Engineer: The target is the Trp operon repressor from the Parcubacteria group.

Target sequence: MKTYNEANWDIMEVLAKITDRKTMSLFLKDLLTPQEFEEIHHRWQIIKLLNKTVTQREIAKKLNVSIATITRGSRALKNHKGGFNKILKSSEYYD

Starting minibinder: SENLSNEEVKEILLSIQDRLIYLNDFVDAAEENGEDKAAEAQAMADGIRADYEALLAVAERKAAAGSQKAKGPEKNIRKDLVVLDGLV

Computed backbone of the complex, before any changes:
């Protein structure tokens, strides 16, 4: 085993090279369980709503999700050097 | 007494979730302020847990009877109980 740096995992290279939404959907659908696949969708929707200052109560009502998923997103957004903030602050990746 | 509609299950779940959100904020504020509110937090958690467990039993019965709409609430209740356990 060479290192524990997750950026060196070859799955990151694969994901970074997929530029087509249809191919990405097929790849992730095979890689993930159905539950995991739905979860990445909900987690991203929650992040977008939190970024627009929608309250946690309104998010729970709108998406019918657990509080665990919402609080996970809230904590991730508190990390200003994290991946969600990197994406949300970049016009190249988020529009 | 336990013939809740799917809509009533969702409504009750949202009400319990609102209380869990409040408890989470209460615990965070107490820790930030250096306050010992453990007894109050525990009392709220006990009530919230009882209500989640009662609703879970209803959702489990409806899902076992074939209701697809009860499976979402059942899953979310189980996840919320894990959050509650972490708050003590």

Analyst: The structures and binding effects here are computed rather than measured, and they may be mistaken.

Engineer: The first round is Q17R, in the binder's helix 1. Which way does it shift predicted affinity?

Analyst: Sharply downward. Q17 hydrogen-bonds to the backbone of the target's V65 and rests against its I67. With arginine, the binder can't be placed reliably, so there are no new contacts to read. A longer, charged side chain may not fit so near the target's backbone.

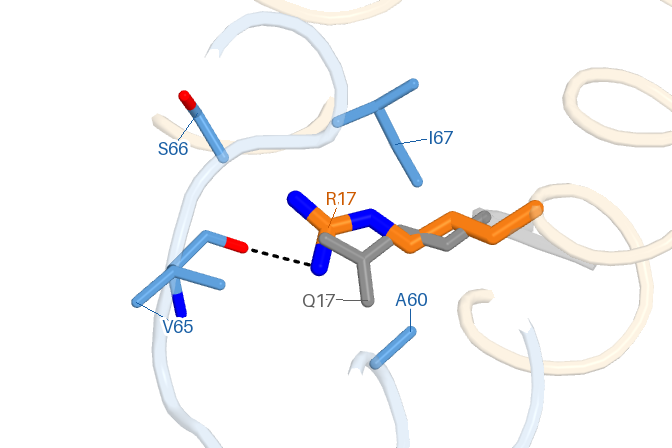
Q17R beside target A60, V65, S66 and I67, with the old side chain gray, the new one orange and target residues blue. Each close-up shows one of several predicted models, with close polar atoms joined by dashes; some don't hold up in repeat predictions, and the text doesn't count them.

Engineer: Is N76K, in helix 3, predicted to bind worse than the current lead?

Analyst: Yes, far worse. N76 lies against the target's V65 and S66 and hydrogen-bonds to the backbone of N64 and S66. The lysine variant has no dependable binding position. Asparagine's compact amide can both donate and accept hydrogen bonds, which probably suits this target loop better than a long chain that only donates.

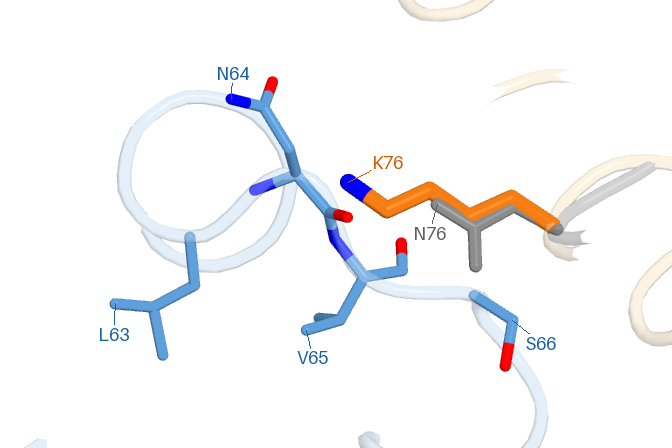
N76K laid onto the earlier design's pose, with target L63, N64, V65 and S66.

Engineer: How does K79D, also in helix 3, fare against the current lead?

Analyst: It fares better in the predictions. Lysine leans on the target's S66, whereas aspartate only grazes S66 and A68. Next door, the binder's D80 gains a hydrogen bond to the target's A68 backbone. The shorter, acidic side chain may let that neighbor settle more favorably. K79D joins the current lead.

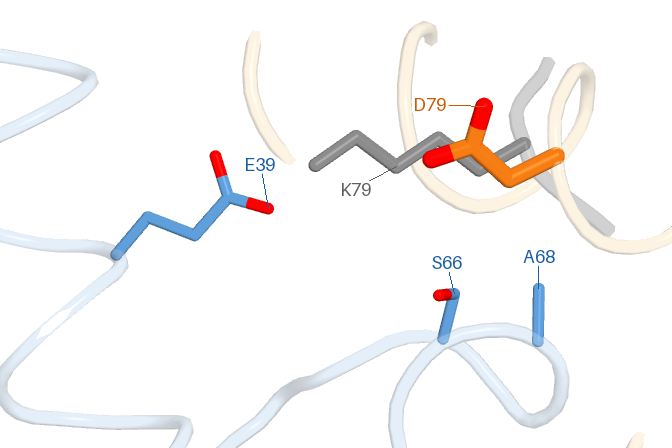
K79D with target E39, S66 and A68.

Engineer: True or false: D79R would boost affinity.

Analyst: False; predicted affinity falls steeply. Where aspartate makes only light contact, arginine forms a salt bridge with the target's E39, hydrogen-bonds to T69 and presses against S66. But the binder's D80 loses its bond to the A68 backbone, and its I21 loses contact with the target's R57. The new interactions seem to come at the expense of a better overall fit. D79 stays.

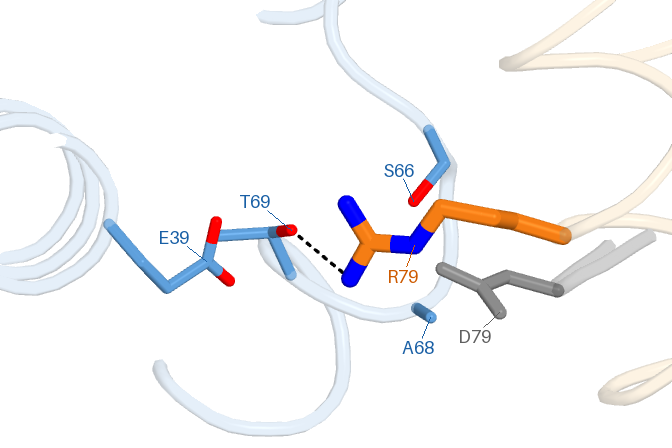
D79R with target E39, S66, A68 and T69.

Engineer: In which direction does Q17Y move affinity?

Analyst: Downward, and by a lot, according to the prediction. In place of glutamine's contacts with the target's V65 and I67, there is no trustworthy arrangement of the complex. Tyrosine and arginine differ in charge but are both larger than glutamine, which suggests limited room here.

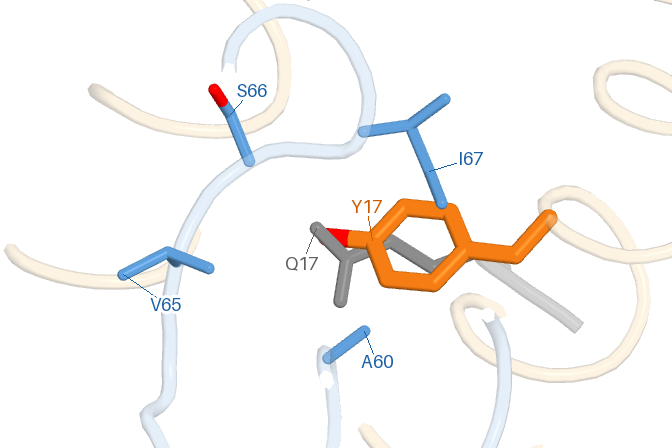
Q17Y with target A60, V65, S66 and I67.

Engineer: Is N24R, farther along helix 1, worse at binding than the current lead?

Analyst: No, it's predicted to be better. Asparagine has no consistent contact with the target. Arginine hydrogen-bonds to the target's Q56 and T71 and lies along T71, although the binder's I21 loses contact with R57. Its length probably brings hydrogen-bond donors to polar partners that asparagine can't reach. N24R is carried forward.

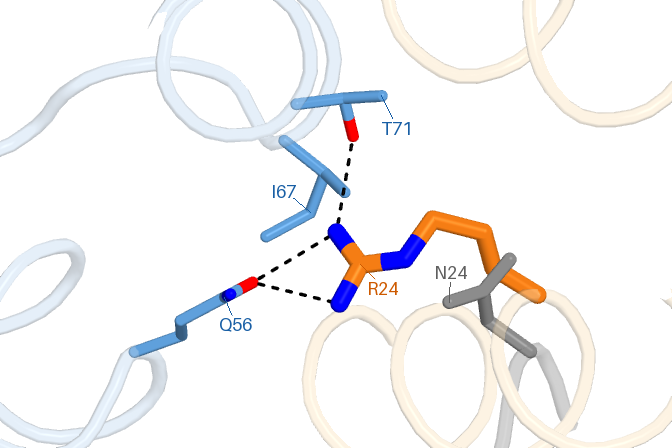
N24R with target Q56, I67 and T71.

Engineer: How does D80I, in helix 3, compare with the current lead?

Analyst: Its predicted binding is far worse. D80 nestles against the target's S66 and I67 and hydrogen-bonds to the backbone of I67 and A68, at the start of a helix. Backbone NH groups are exposed at such places, and aspartate is well suited to capping them. Isoleucine's side chain can't do that, which may be why the variant finds no reliable position.

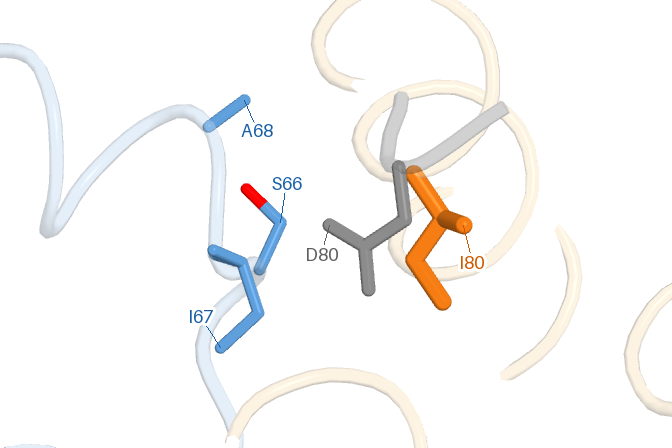
D80I laid onto the earlier design's pose, with target S66, I67 and A68.

Engineer: True or false: V83F, in the same helix, would raise affinity.

Analyst: True, predicted affinity rises substantially. Valine contacts only the target's A68, while phenylalanine spans A68 and T71. The ring likely buries more of this helix surface, where the methyl groups of alanine and threonine offer nonpolar contact. The current lead now carries K79D, N24R and V83F.

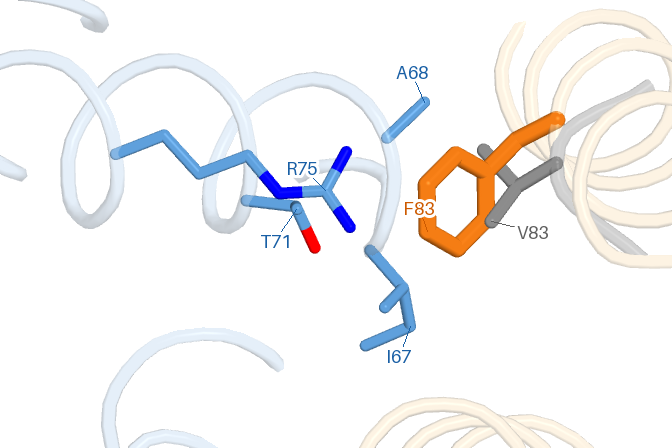
V83F with target I67, A68, T71 and R75.

Engineer: Which way does L20Y, in helix 1, shift affinity?

Analyst: Affinity likely drops a long way. Leucine sits against the target's I67, and tyrosine keeps that contact while adding A68 and T71, so the contacts alone don't explain the loss. The ring might crowd a patch already served by the binder's R24 and F83, or bury its hydroxyl without a partner. L20 stays.

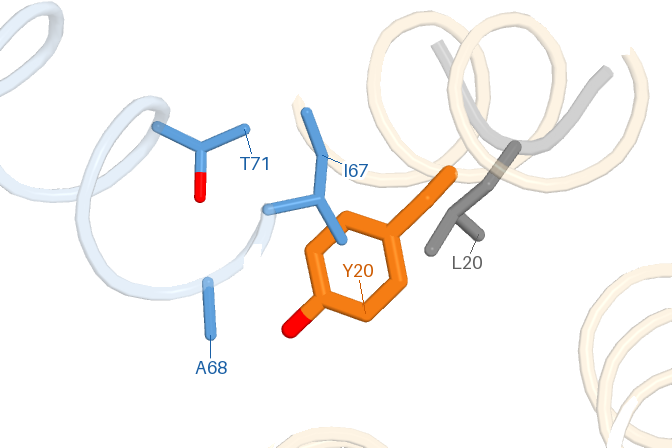
L20Y with target I67, A68 and T71.

Engineer: Is K10M, earlier in helix 1, worse than the current lead?

Analyst: No, their predicted binding is comparable. Lysine just brushes the target's K61, and methionine just brushes N64. This position seems too peripheral for the loss of charge to matter much. The mutation isn't kept.

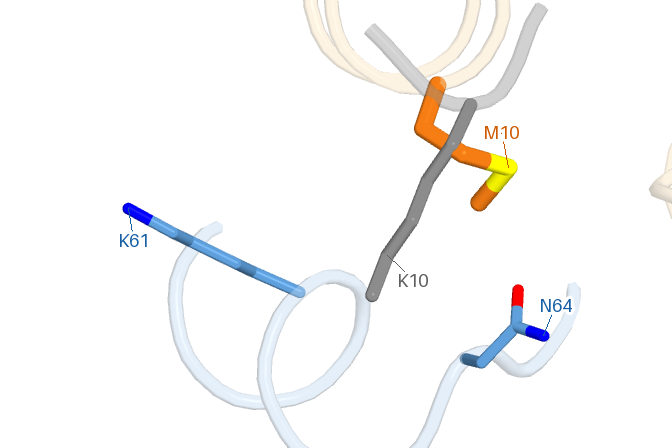
K10M with target K61 and N64.

Engineer: Could you describe how F83T fares?

Analyst: Far worse, in the predictions. Phenylalanine covers the target's A68 and T71, whereas threonine hardly reaches A68 and loses T71. Threonine is about valine's size and more polar, so both comparisons suggest that a large nonpolar surface is what counts here. F83 stays.

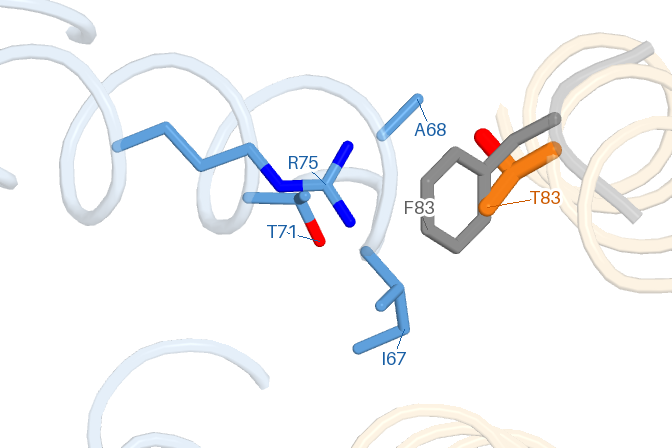
F83T with target I67, A68, T71 and R75.

Engineer: True or false: R24N, restoring the original residue, would boost affinity.

Analyst: False; predicted affinity goes down. Arginine's hydrogen bonds to the target's Q56 and T71 disappear, leaving asparagine in faint contact with T71 and R75. The binder's D28 also loses a salt bridge to the target's R75. Arginine's reach thus appears useful even with F83 present, and R24 stays.

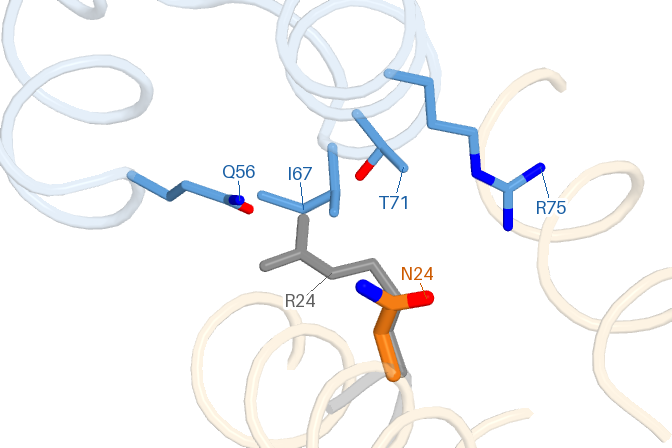
R24N with target Q56, I67, T71 and R75.

Engineer: What direction do you predict for D80Y?

Analyst: Steeply downward. Aspartate's bonds to the target's I67 and A68 backbone give way to a complex with no credible placement. Tyrosine can hydrogen-bond, but its hydroxyl sits at the far end of a bulky ring, probably unable to stand in for a short carboxylate.

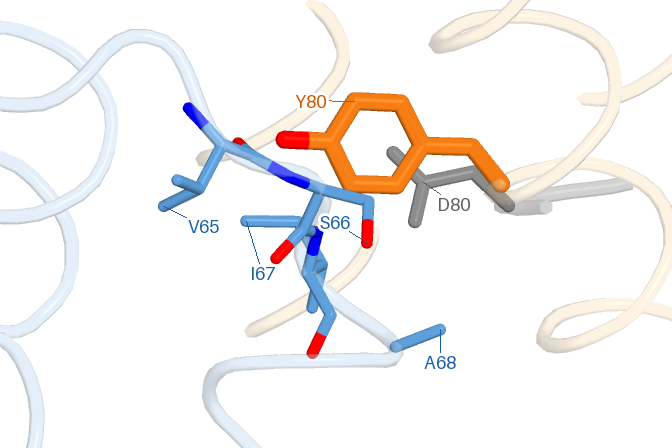
D80Y laid onto the earlier design's pose, with target V65, S66, I67 and A68.

Engineer: Is K71Y, in a binder loop, worse at binding than the current lead?

Analyst: No, they're predicted to be comparable. Lysine forms a salt bridge with the target's E38, and tyrosine has no lasting target contact. Meanwhile, the binder's K10 gains a hydrogen bond to the target's K61 backbone. That may compensate, or the salt bridge may be worth little, as is common for those exposed to water. K71 stays.

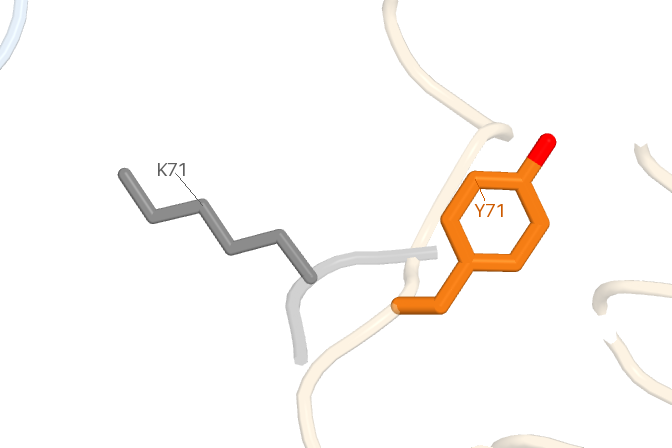
K71Y with the old binder laid onto the new pose and no target residue close enough to be drawn.

Engineer: How does K75N, in the binder's helix 3, fare?

Analyst: About equally, by prediction. Lysine only skims the target's E39, and asparagine has no regular contact at all. The opposite charges apparently meet too loosely to contribute much. The current lead is unchanged.

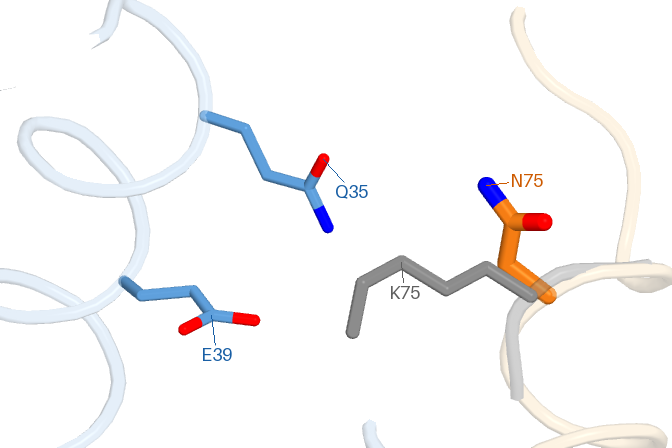
K75N with target Q35 and E39.

Engineer: True or false: D80N would boost affinity.

Analyst: False; predicted affinity drops heavily. Asparagine keeps the hydrogen bonds to the target's I67 and A68 backbone and the contact with S66, but no longer sits snugly against I67. Other binder contacts shift too. L14 leaves the target's A60, Q17 loses its bond to V65, and N76 trades its backbone bond to N64 for one to V65.

Since the two side chains are nearly the same size, charge probably matters. A carboxylate is a stronger acceptor than an amide and complements the partial positive charge at the start of a helix. D80 stays.

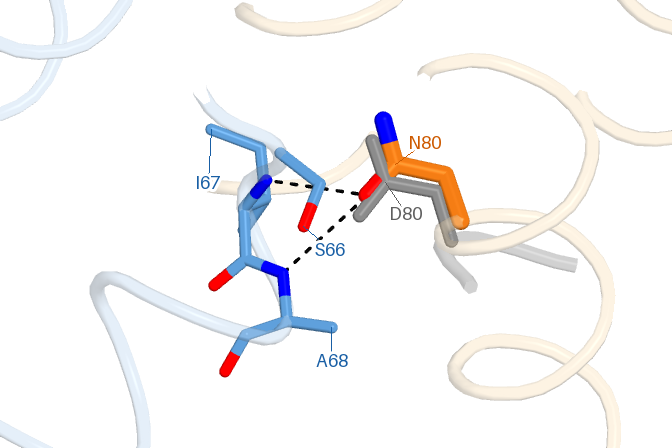
D80N with target S66, I67 and A68.

Engineer: Which way does the binder's K75T move affinity?

Analyst: Neither way; affinity is likely about unchanged. Threonine gives up lysine's slight contact with the target's E39 and forms nothing stable in its place. Together with the asparagine result, that suggests a tolerant position. K75 stays.

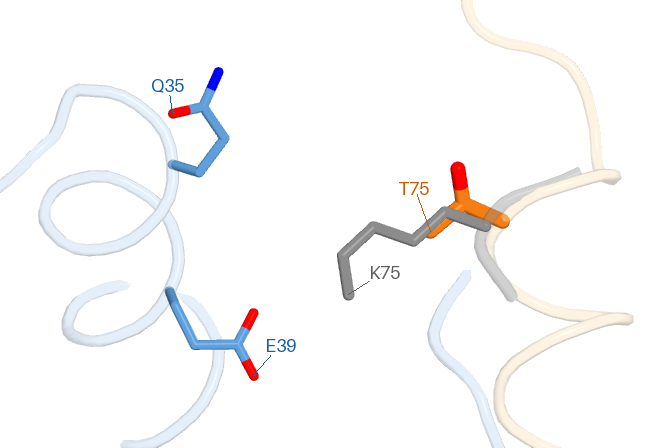
K75T with target Q35 and E39.

Engineer: Is D80I worse than the current lead, now that the lead includes F83?

Analyst: Yes, it's again predicted to be far worse. Without aspartate's bonds to the target's I67 and A68 backbone, the binder still can't be positioned with confidence. The added nonpolar contact at F83 apparently can't make up for them, so D80 is retained.

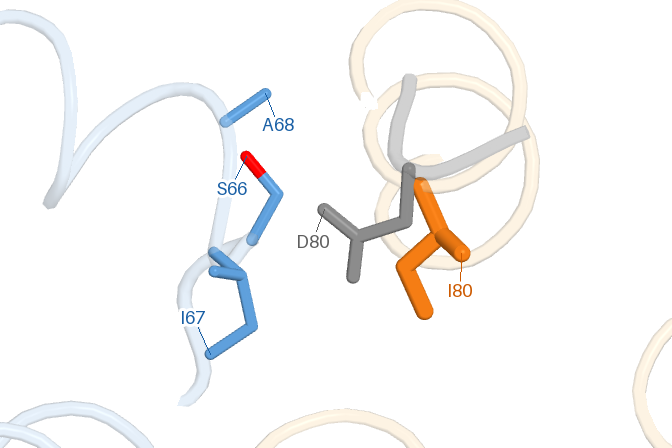
D80I laid onto the earlier design's pose, with target S66, I67 and A68.

Engineer: How does L14A, in helix 1, fare against the current lead?

Analyst: About equally in predicted binding. Leucine rests on the target's A60 and K61, while alanine keeps no steady contact, and the binder's Q17 loses its hydrogen bond to the target's V65. The contacts don't explain why this costs so little. It does hint that the earlier losses at position 17 owe more to bulk than to that bond alone. L14 stays.

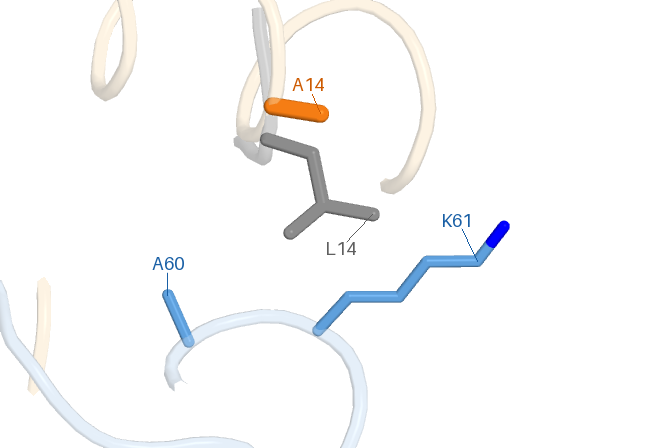
L14A with target A60 and K61.

Engineer: Which design comes out best overall?

Analyst: The one carrying N24R, K79D and V83F. It is predicted to bind far better than the starting design, and its interface is modelled with confidence.

Final sequence: SENLSNEEVKEILLSIQDRLIYLRDFVDAAEENGEDKAAEAQAMADGIRADYEALLAVAERKAAAGSQKAKGPEKNIRDDLVFLDGLV

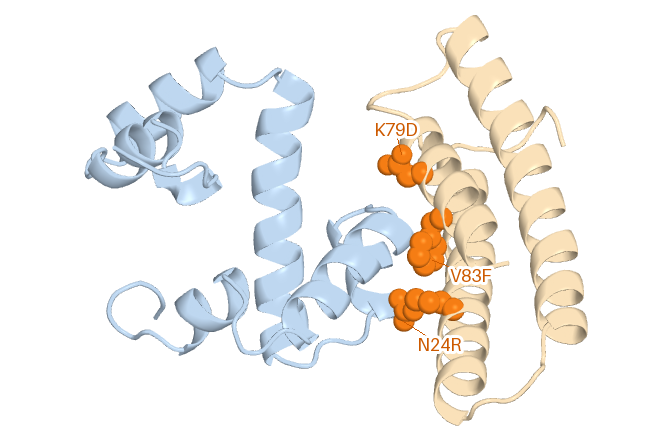
The whole final complex, with the target pale blue, the binder pale orange and the side chains that differ from the start as orange spheres.

Engineer: What does this target want from a binder?

Analyst: The predictions favor short polar side chains against the target's backbone from N64 to A68. Aspartate at binder position 80 has the strongest support, since even asparagine falls far short. Asparagine at 76 and glutamine at 17 also beat the larger replacements tried, and aspartate at 79 beats both lysine and arginine.

Beside that stretch, they favor a large nonpolar ring at binder position 83 over the target's A68 and T71, leucine at 20 against I67, and a long hydrogen-bond donor such as arginine at 24 reaching Q56 and T71. The binder's I21 and the salt bridges from its D18 and D28 to the target's R57 and R75 also line the modelled interface, though none is mutated here. Binder positions 10, 14, 71 and 75 tolerate the substitutions tried.

The predictions argue against extra bulk at 17, 20 and 76, a long positive side chain at 79, loss of the carboxylate at 80 and a small residue at 83. They also caution against choosing a mutation just because it adds contacts, as D79R and L20Y both do while sharply lowering predicted affinity.